# Side-chain replacements in a minibinder against phosphomevalonate kinase

The starting design is a helical minibinder of 94 residues that rests against a largely helical face of phosphomevalonate kinase from Actinomycetes. All structures and effects on binding described here are computed predictions, not measurements.

Target sequence: MLPHIALVGSARSGKDTVAQHLLTRYGYVRVALADPVRDALLIINPLVATTTGEVGRLAELVAAHGWEEVKTLVPEARRLMQVLGTDVVRALIDPDAWVRIAIRTAEKHHAAGQPVVVSDVRYPNEADAFRTHGYLLVRITRPGHRSDDAHSSETTHHTIDCDVELTNTTVTALTAQVDQLIAQHEHA

Starting binder sequence: MTMKELFKKLKEETDFKGKVKLLAEFFREHGNSPDFSIKDFAKEFKKELKDVDAEDFGDIATLAGGVYYFEKGKDEKAAEKAVKEFKKELKKAK

Predicted starting complex, target first:
Amino acid sequence: MLPHIALVGSARSGKDTVAQHLLTRYGYVRVALADPVRDALLIINPLVATTTGEVGRLAELVAAHGWEEVKTLVPEARRLMQVLGTDVVRALIDPDAWVRIAIRTAEKHHAAGQPVVVSDVRYPNEADAFRTHGYLLVRITRPGHRSDDAHSSETTHHTIDCDVELTNTTVTALTAQVDQLIAQHEHA
Amino acid sequence: MTMKELFKKLKEETDFKGKVKLLAEFFREHGNSPDFSIKDFAKEFKKELKDVDAEDFGDIATLAGGVYYFEKGKDEKAAEKAVKEFKKELKKAK
């Protein structure tokens, strides 16, 4: 009934705004490609240095402070996410591994009758995988985004062909476009 | 835990996080031992997991490579070489 949606766009393009609107208004469940990477990293539980130079186990720090605070207190945590997610698994082993895990999670939600929004598609192979599973690929663009901020990410996600493009000018205008998108595809 | 016990538990485990936990425990205990060989691990991996479906086999292999990389510690060149050797051995014809 409701379409499954995969979001494509630069940082600060409005992906979180769209995902949150889908969750709160339409009962979507969010699946993120970064989630299995973070979960695996916490289970591996490497030694990390804090900003004060103290060494501790990552999972203990997260238990004490929460993941969001740890990303600030422990800059190494963000680097290790990139190492595990991109440098090792994607680059050295299997570029489809994390998307395959995310799809298995998404399929459990499908079986439960829940519509899914994937909030962080960044690579063409990920987009292809979700497209093959019947996902609607939605690009979010924010006019006036500075080119300097986008240059490191431009070559990857900009090459993804999307089914729909939403333009983020205001939150109200963006969420109205989401509502129209849902109305158009819910009945198709 | 022994390698045989590891593979038995990996076949029984249905959750990706549980698989990571088993692999992390095993490699922390054994992965830097002078007696440990990632090539031998890969050979036994293929033998013991030949009866799981291809998707599960691939997922477990990916997790093993990723976890092993981190357990090799700070020698990233050695860790990268070891992961490549693991993948190469898994791809050899049976």

On binder helix 2, Phe16, Lys17, Val20 and Lys21 cover the target between Pro36 and Ile43. Helix 4 lays Thr62, Val67, Tyr69 and Phe70 across a hydrophobic surface, while its Glu55, Asp56 and Asp59 face the target's Arg100 and Arg104. Helix 5 adjoins target Leu92 and Ile93. Each step modifies the baseline, meaning the best design so far, and is judged against it.

## Step 1: D59K and L63R

Together, D59K and L63R are expected to reduce affinity sharply, and no reliable complex emerges. Binder Asp59 forms salt bridges with target Arg100 and Arg104, and binder Leu63 grazes target Ile101. Added positive charges probably repel this basic patch.

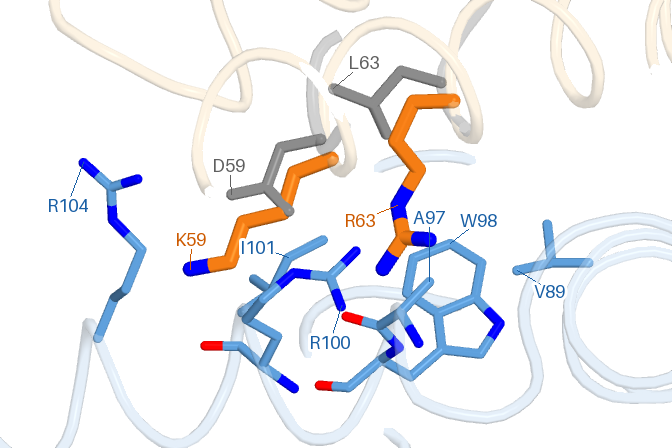
D59K and L63R overlaid on the baseline pose near target Arg100, Ile101 and Arg104, with old side chains gray, new ones orange and target residues blue. Here and below, any dashes link polar atoms that lie close in one sampled model; a bond that most other predictions lack is treated as absent in the text.

## Step 2: R28V and F70D

R28V with F70D is predicted to be severely damaging, leaving the binder's placement uncertain. Valine cannot reproduce the arginine's hydrogen bond to the backbone of target Ile44. Aspartate would bury a charge where the phenylalanine meets target Leu41, Leu80 and Leu84, a likely penalty.

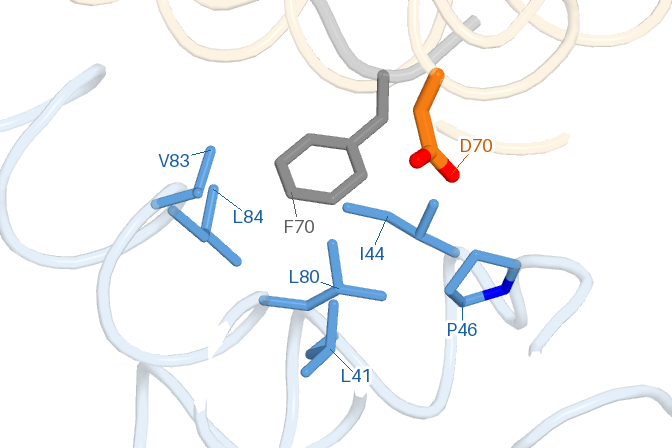
F70D overlaid on the baseline pose among target Leu41, Ile44, Leu80 and Leu84.

## Step 3: Y69F and E80Q

Predicted binding is reduced by Y69F and E80Q. Binder residue 69 still touches target Val83 and Val88, and residue 80 still touches target Leu92, so the contacts leave the decline unexplained.

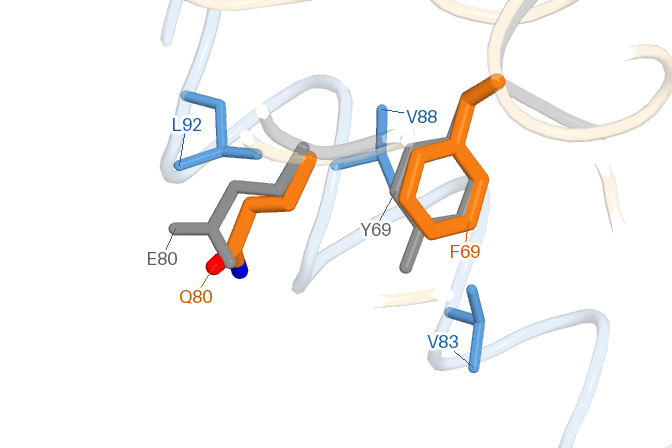
Y69F and E80Q beside target Val83, Val88 and Leu92.

## Step 4: V67F and V83H

The replacements V67F and V83H are expected to reduce affinity greatly, and the model finds no dependable arrangement. The binder's valines lie against target Ile44 and Ile93, respectively. Phenylalanine may be too bulky, and histidine too polar, for these sites.

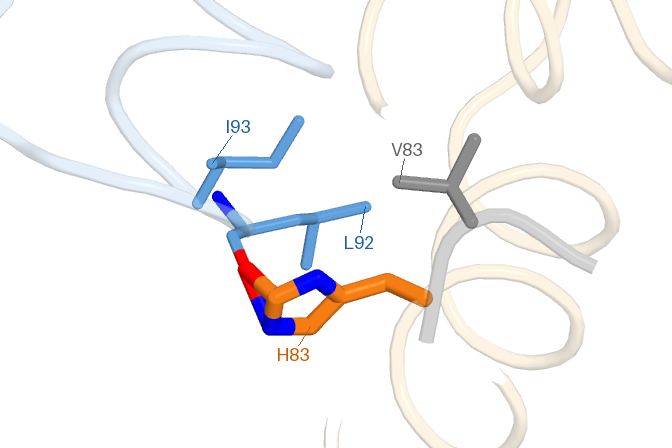
V83H near target Leu92 and Ile93.

## Step 5: Y69L and E71K

With Y69L and E71K, predicted binding is much reduced and the docking is unresolved. Leucine may cover target Val83 and Val88 less well than the tyrosine ring. Binder Glu71 only skims target Ile44, although reversing its charge could also matter.

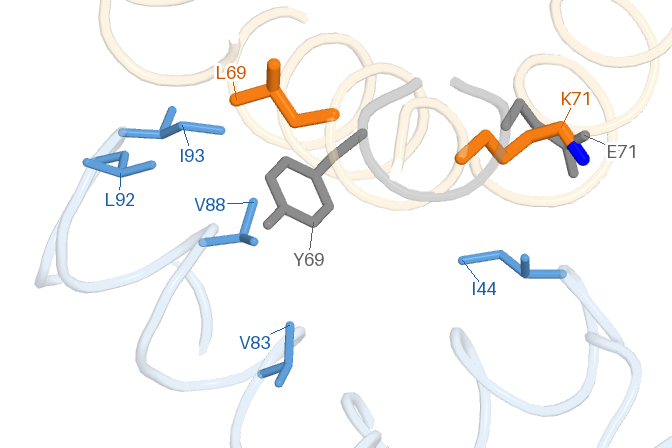
Y69L and E71K with target Ile44, Val83 and Val88.

## Step 6: G58K and G73R

G58K and G73R are expected to enhance affinity, and both enter the baseline. Where the glycines offer little contact, binder Lys58 now lies along target Arg100 despite their like charges. Binder Arg73, although near target Arg79, forms a salt bridge with the target's Glu76, hydrogen-bonds to its Leu47 backbone and leans on its Leu80. These additions plausibly extend the interface, though neither replacement is tested alone.

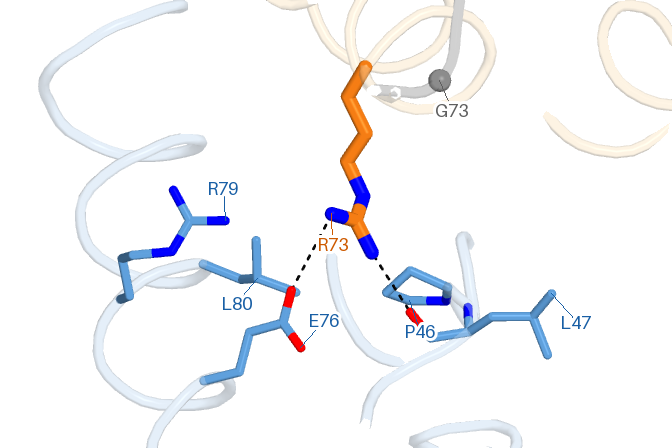
G73R among target Leu47, Glu76, Arg79 and Leu80.

## Step 7: T62R and V83Y

The pair T62R and V83Y is predicted to be highly damaging and yields no trustworthy pose. Binder Thr62 nestles among target Val89, Ile93 and Ala97, and binder Val83 meets the same isoleucine. Larger side chains probably lack room.

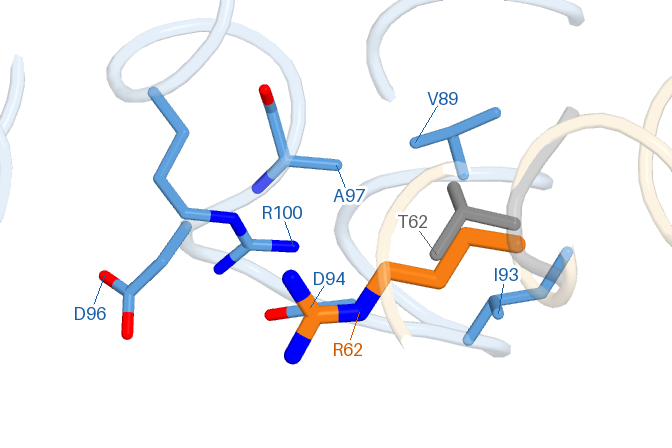
T62R overlaid on the baseline pose near target Val89, Ile93 and Ala97.

## Step 8: T62I and R73G

Predicted binding is steeply reduced by T62I and R73G, with no convincing placement. Glycine forfeits the arginine's links to target Leu47 and Glu76, while isoleucine may crowd the threonine's niche beside target Ala97.

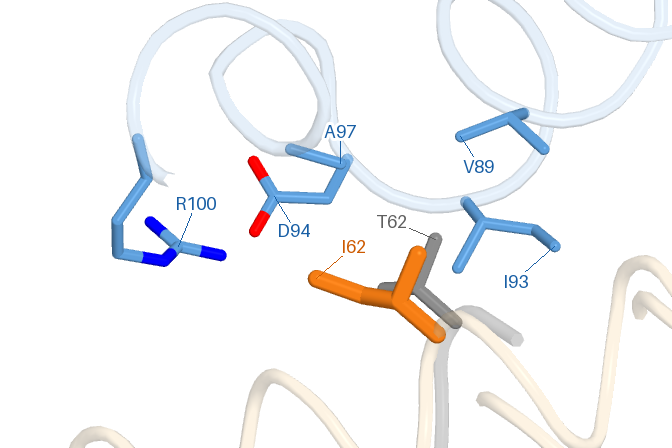
T62I beside target Val89, Ile93 and Ala97.

## Step 9: E55Y and L63K

E55Y and L63K are expected to reduce affinity substantially. Tyrosine touches target Arg100 and Arg104 but lacks the glutamate's salt bridge, and binder Asp59 loses its bridges too. Lysine, like the leucine, only brushes target Ile101, and its charge may disturb the neighboring ion pairs.

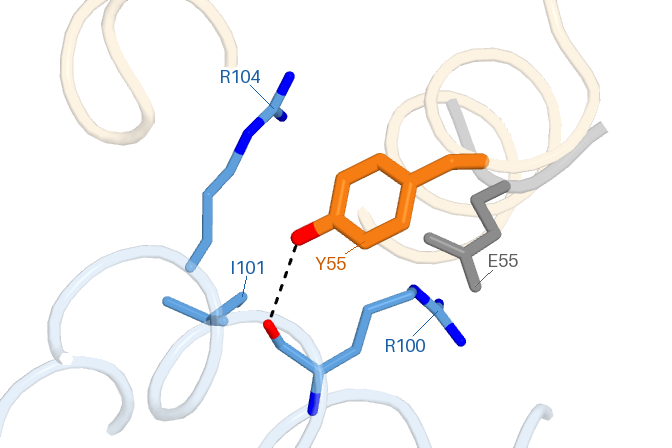
E55Y against target Arg100, Ile101 and Arg104.

## Step 10: K21P and E55D

Combining K21P with E55D is predicted to be very damaging. Proline retains contact with target Ile43 but may strain binder helix 2, since it lacks a backbone amide hydrogen. The shorter aspartate still touches target Arg100 but no longer pairs with Arg104.

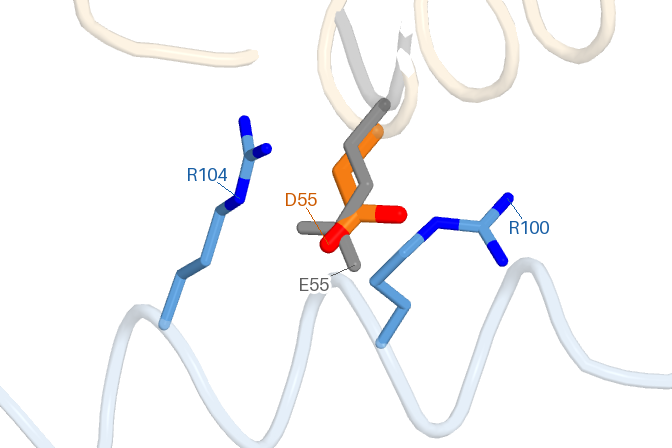
E55D facing target Arg100 and Arg104.

## Step 11: D59T and K87R

D59T and K87R are predicted to be tolerated, with no clear gain, so neither is retained. Threonine trades the salt bridges to target Arg100 and Arg104 for contact with Ile101. Arginine preserves the lysine's hydrogen bond to the target backbone at Ile93, but not at Leu92. The bridges of binder Asp59 thus appear dispensable, at least in this combination.

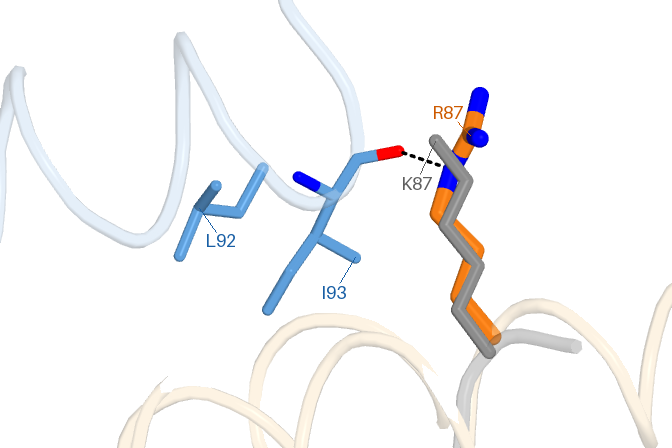
K87R beside target Leu92 and Ile93.

## Step 12: K17M and F70Y

After K17M and F70Y, predicted binding is greatly reduced. Methionine stays beside target Asp39 without lysine's complementary charge. Tyrosine hydrogen-bonds to the target backbone at Leu80 and Leu84, and the binder shifts, losing contacts with target Pro36 and Ala40. Accommodating a hydroxyl in a hydrophobic pocket may cost more than the new bonds return.

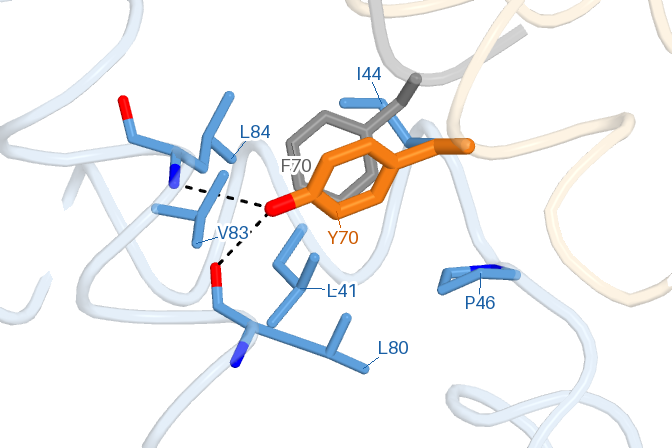
F70Y among target Leu41, Ile44, Leu80 and Leu84.

## Step 13: D59V and R73G

D59V with R73G is expected to reduce affinity markedly. Valine rests against target Arg100 and Ile101 without salt bridges, and glycine leaves target Leu47, Glu76 and Leu80 without the arginine's contacts. Given the tolerance of D59T in step 11, losing binder Arg73 seems the likelier cause.

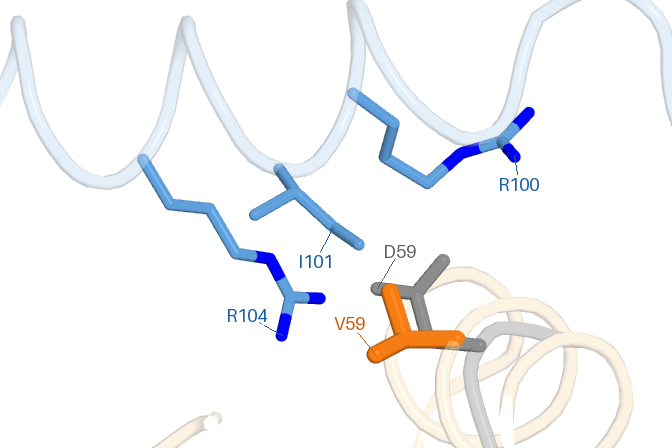
D59V near target Arg100, Ile101 and Arg104.

## Step 14: E55D and Y69E

The replacements E55D and Y69E are predicted to be strongly damaging. The binder moves, and its residue 55 disengages from target Arg100 and Arg104. Binder Glu69 keeps the tyrosine's contact with target Val88 but loses Val83, suggesting that a carboxylate suits this nonpolar surface poorly.

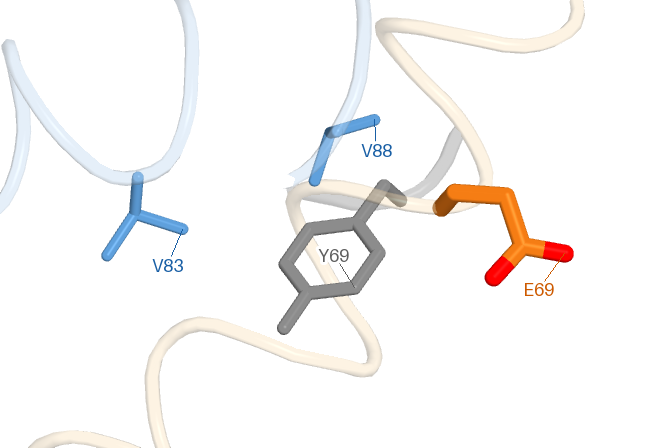
Y69E beside target Val83 and Val88.

## Step 15: R28E and K58V

Predicted binding is heavily reduced by R28E and K58V. Glutamate removes a like charge near target Arg57, yet forms no lasting contact and gives up the hydrogen bond to target Ile44. Valine scarcely reaches target Arg100. Both positions may depend on a long side chain's reach.

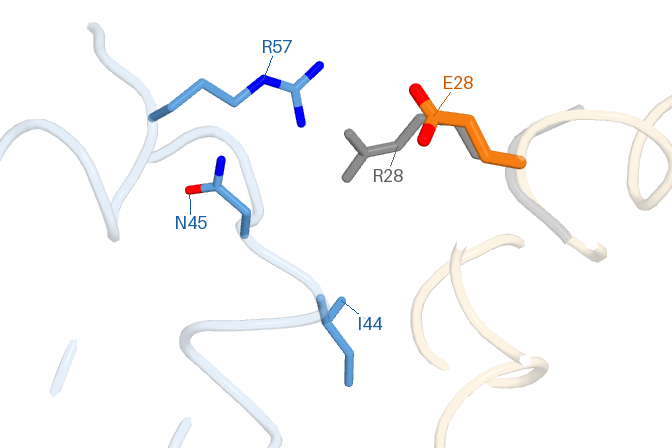
R28E with target Ile44, Asn45 and Arg57.

## Step 16: G65F and R73K

G65F and R73K are expected to reduce affinity considerably. Phenylalanine makes fuller contact with target Ile93, but binder helix 5 loses packing there and at target Leu92. Lysine only grazes target Leu47 and misses Glu76, suggesting that positive charge cannot substitute for arginine's length and branched hydrogen-bonding group.

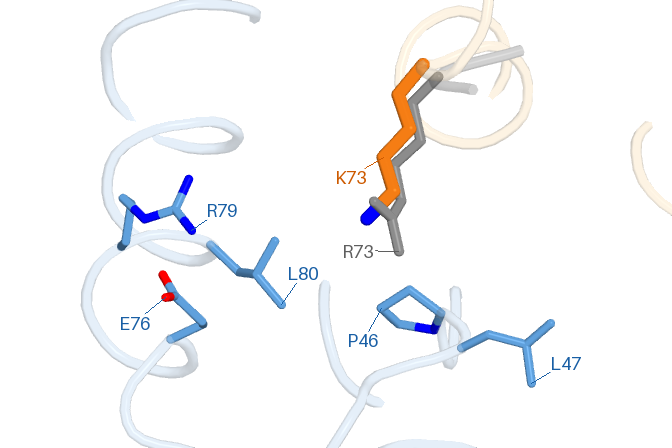
R73K near target Leu47, Glu76 and Leu80.

## Step 17: T62A and F70I

T62A and F70I are predicted to be advantageous, and both are kept. Alanine only lightly touches the threonine's former neighbors, while isoleucine retains target Ile44, Pro46 and Leu84 but releases Leu41, Leu80 and Val83. Elsewhere, binder Lys17 gains a salt bridge with target Asp39, and binder Leu63 and Val83 reach target Trp98 and Val88, respectively. The smaller side chains may together let the surrounding surfaces settle more closely.

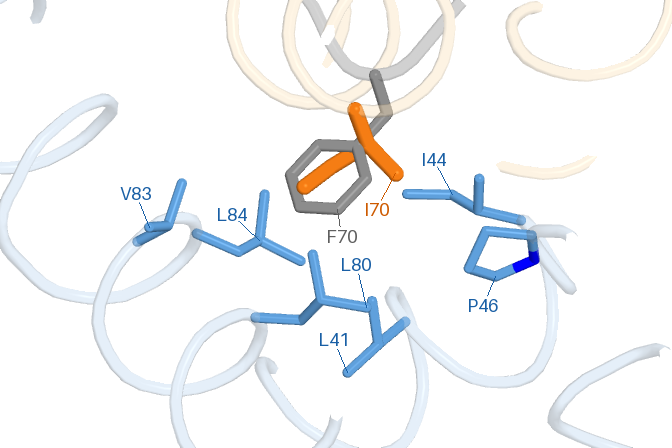
F70I among target Ile44, Pro46, Leu80 and Leu84.

## The design with G58K, T62A, F70I and G73R

The best design overall carries these four replacements. Its predicted binding is greatly improved over the start, and its interface is modelled with confidence.

Final binder sequence: MTMKELFKKLKEETDFKGKVKLLAEFFREHGNSPDFSIKDFAKEFKKELKDVDAEDFKDIAALAGGVYYIEKRKDEKAAEKAVKEFKKELKKAK

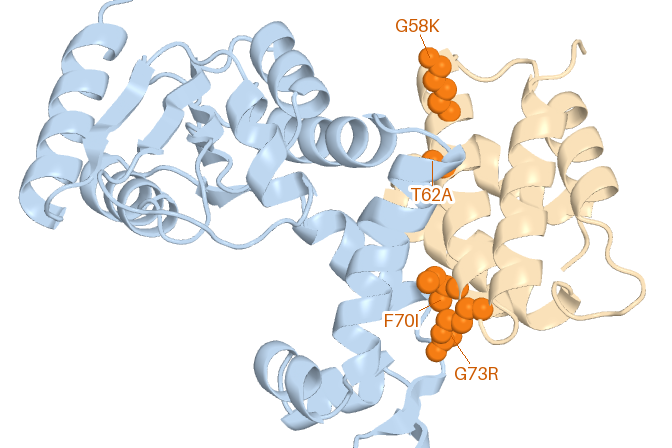
The final complex, with the target pale blue, the binder pale orange and the side chains of G58K, T62A, F70I and G73R as orange spheres.

## What the target asks of a binder

The predictions favor a closely fitted hydrophobic center bordered by long polar side chains. Because the replacements come in pairs, preferences at single positions remain inferences.

In the center, the favored binder has a small residue such as alanine at 62, a nonpolar one such as isoleucine at 70, tyrosine at 69 and compact valines at 67 and 83. Its Leu63 meets target Trp98, while its Phe16 and Val20, never varied, cover the target helix around Ala40.

At the edges, the models favor binder Arg73 for reaching target Leu47 and Glu76, binder Arg28 for the backbone of target Ile44, and binder Lys17 opposite target Asp39. Lysine or arginine at binder position 87 can engage the backbone of target Ile93. Near target Arg100 and Arg104, the preferred binder residues are Glu55, Lys58 and Asp59, although threonine appears acceptable at 59.

The predictions disfavor charge at binder positions 63, 69 and 70, a hydroxyl at 70, extra bulk at 62, 65, 67 and 83, proline within helix 2, and shorter side chains in place of binder Glu55 or Arg73.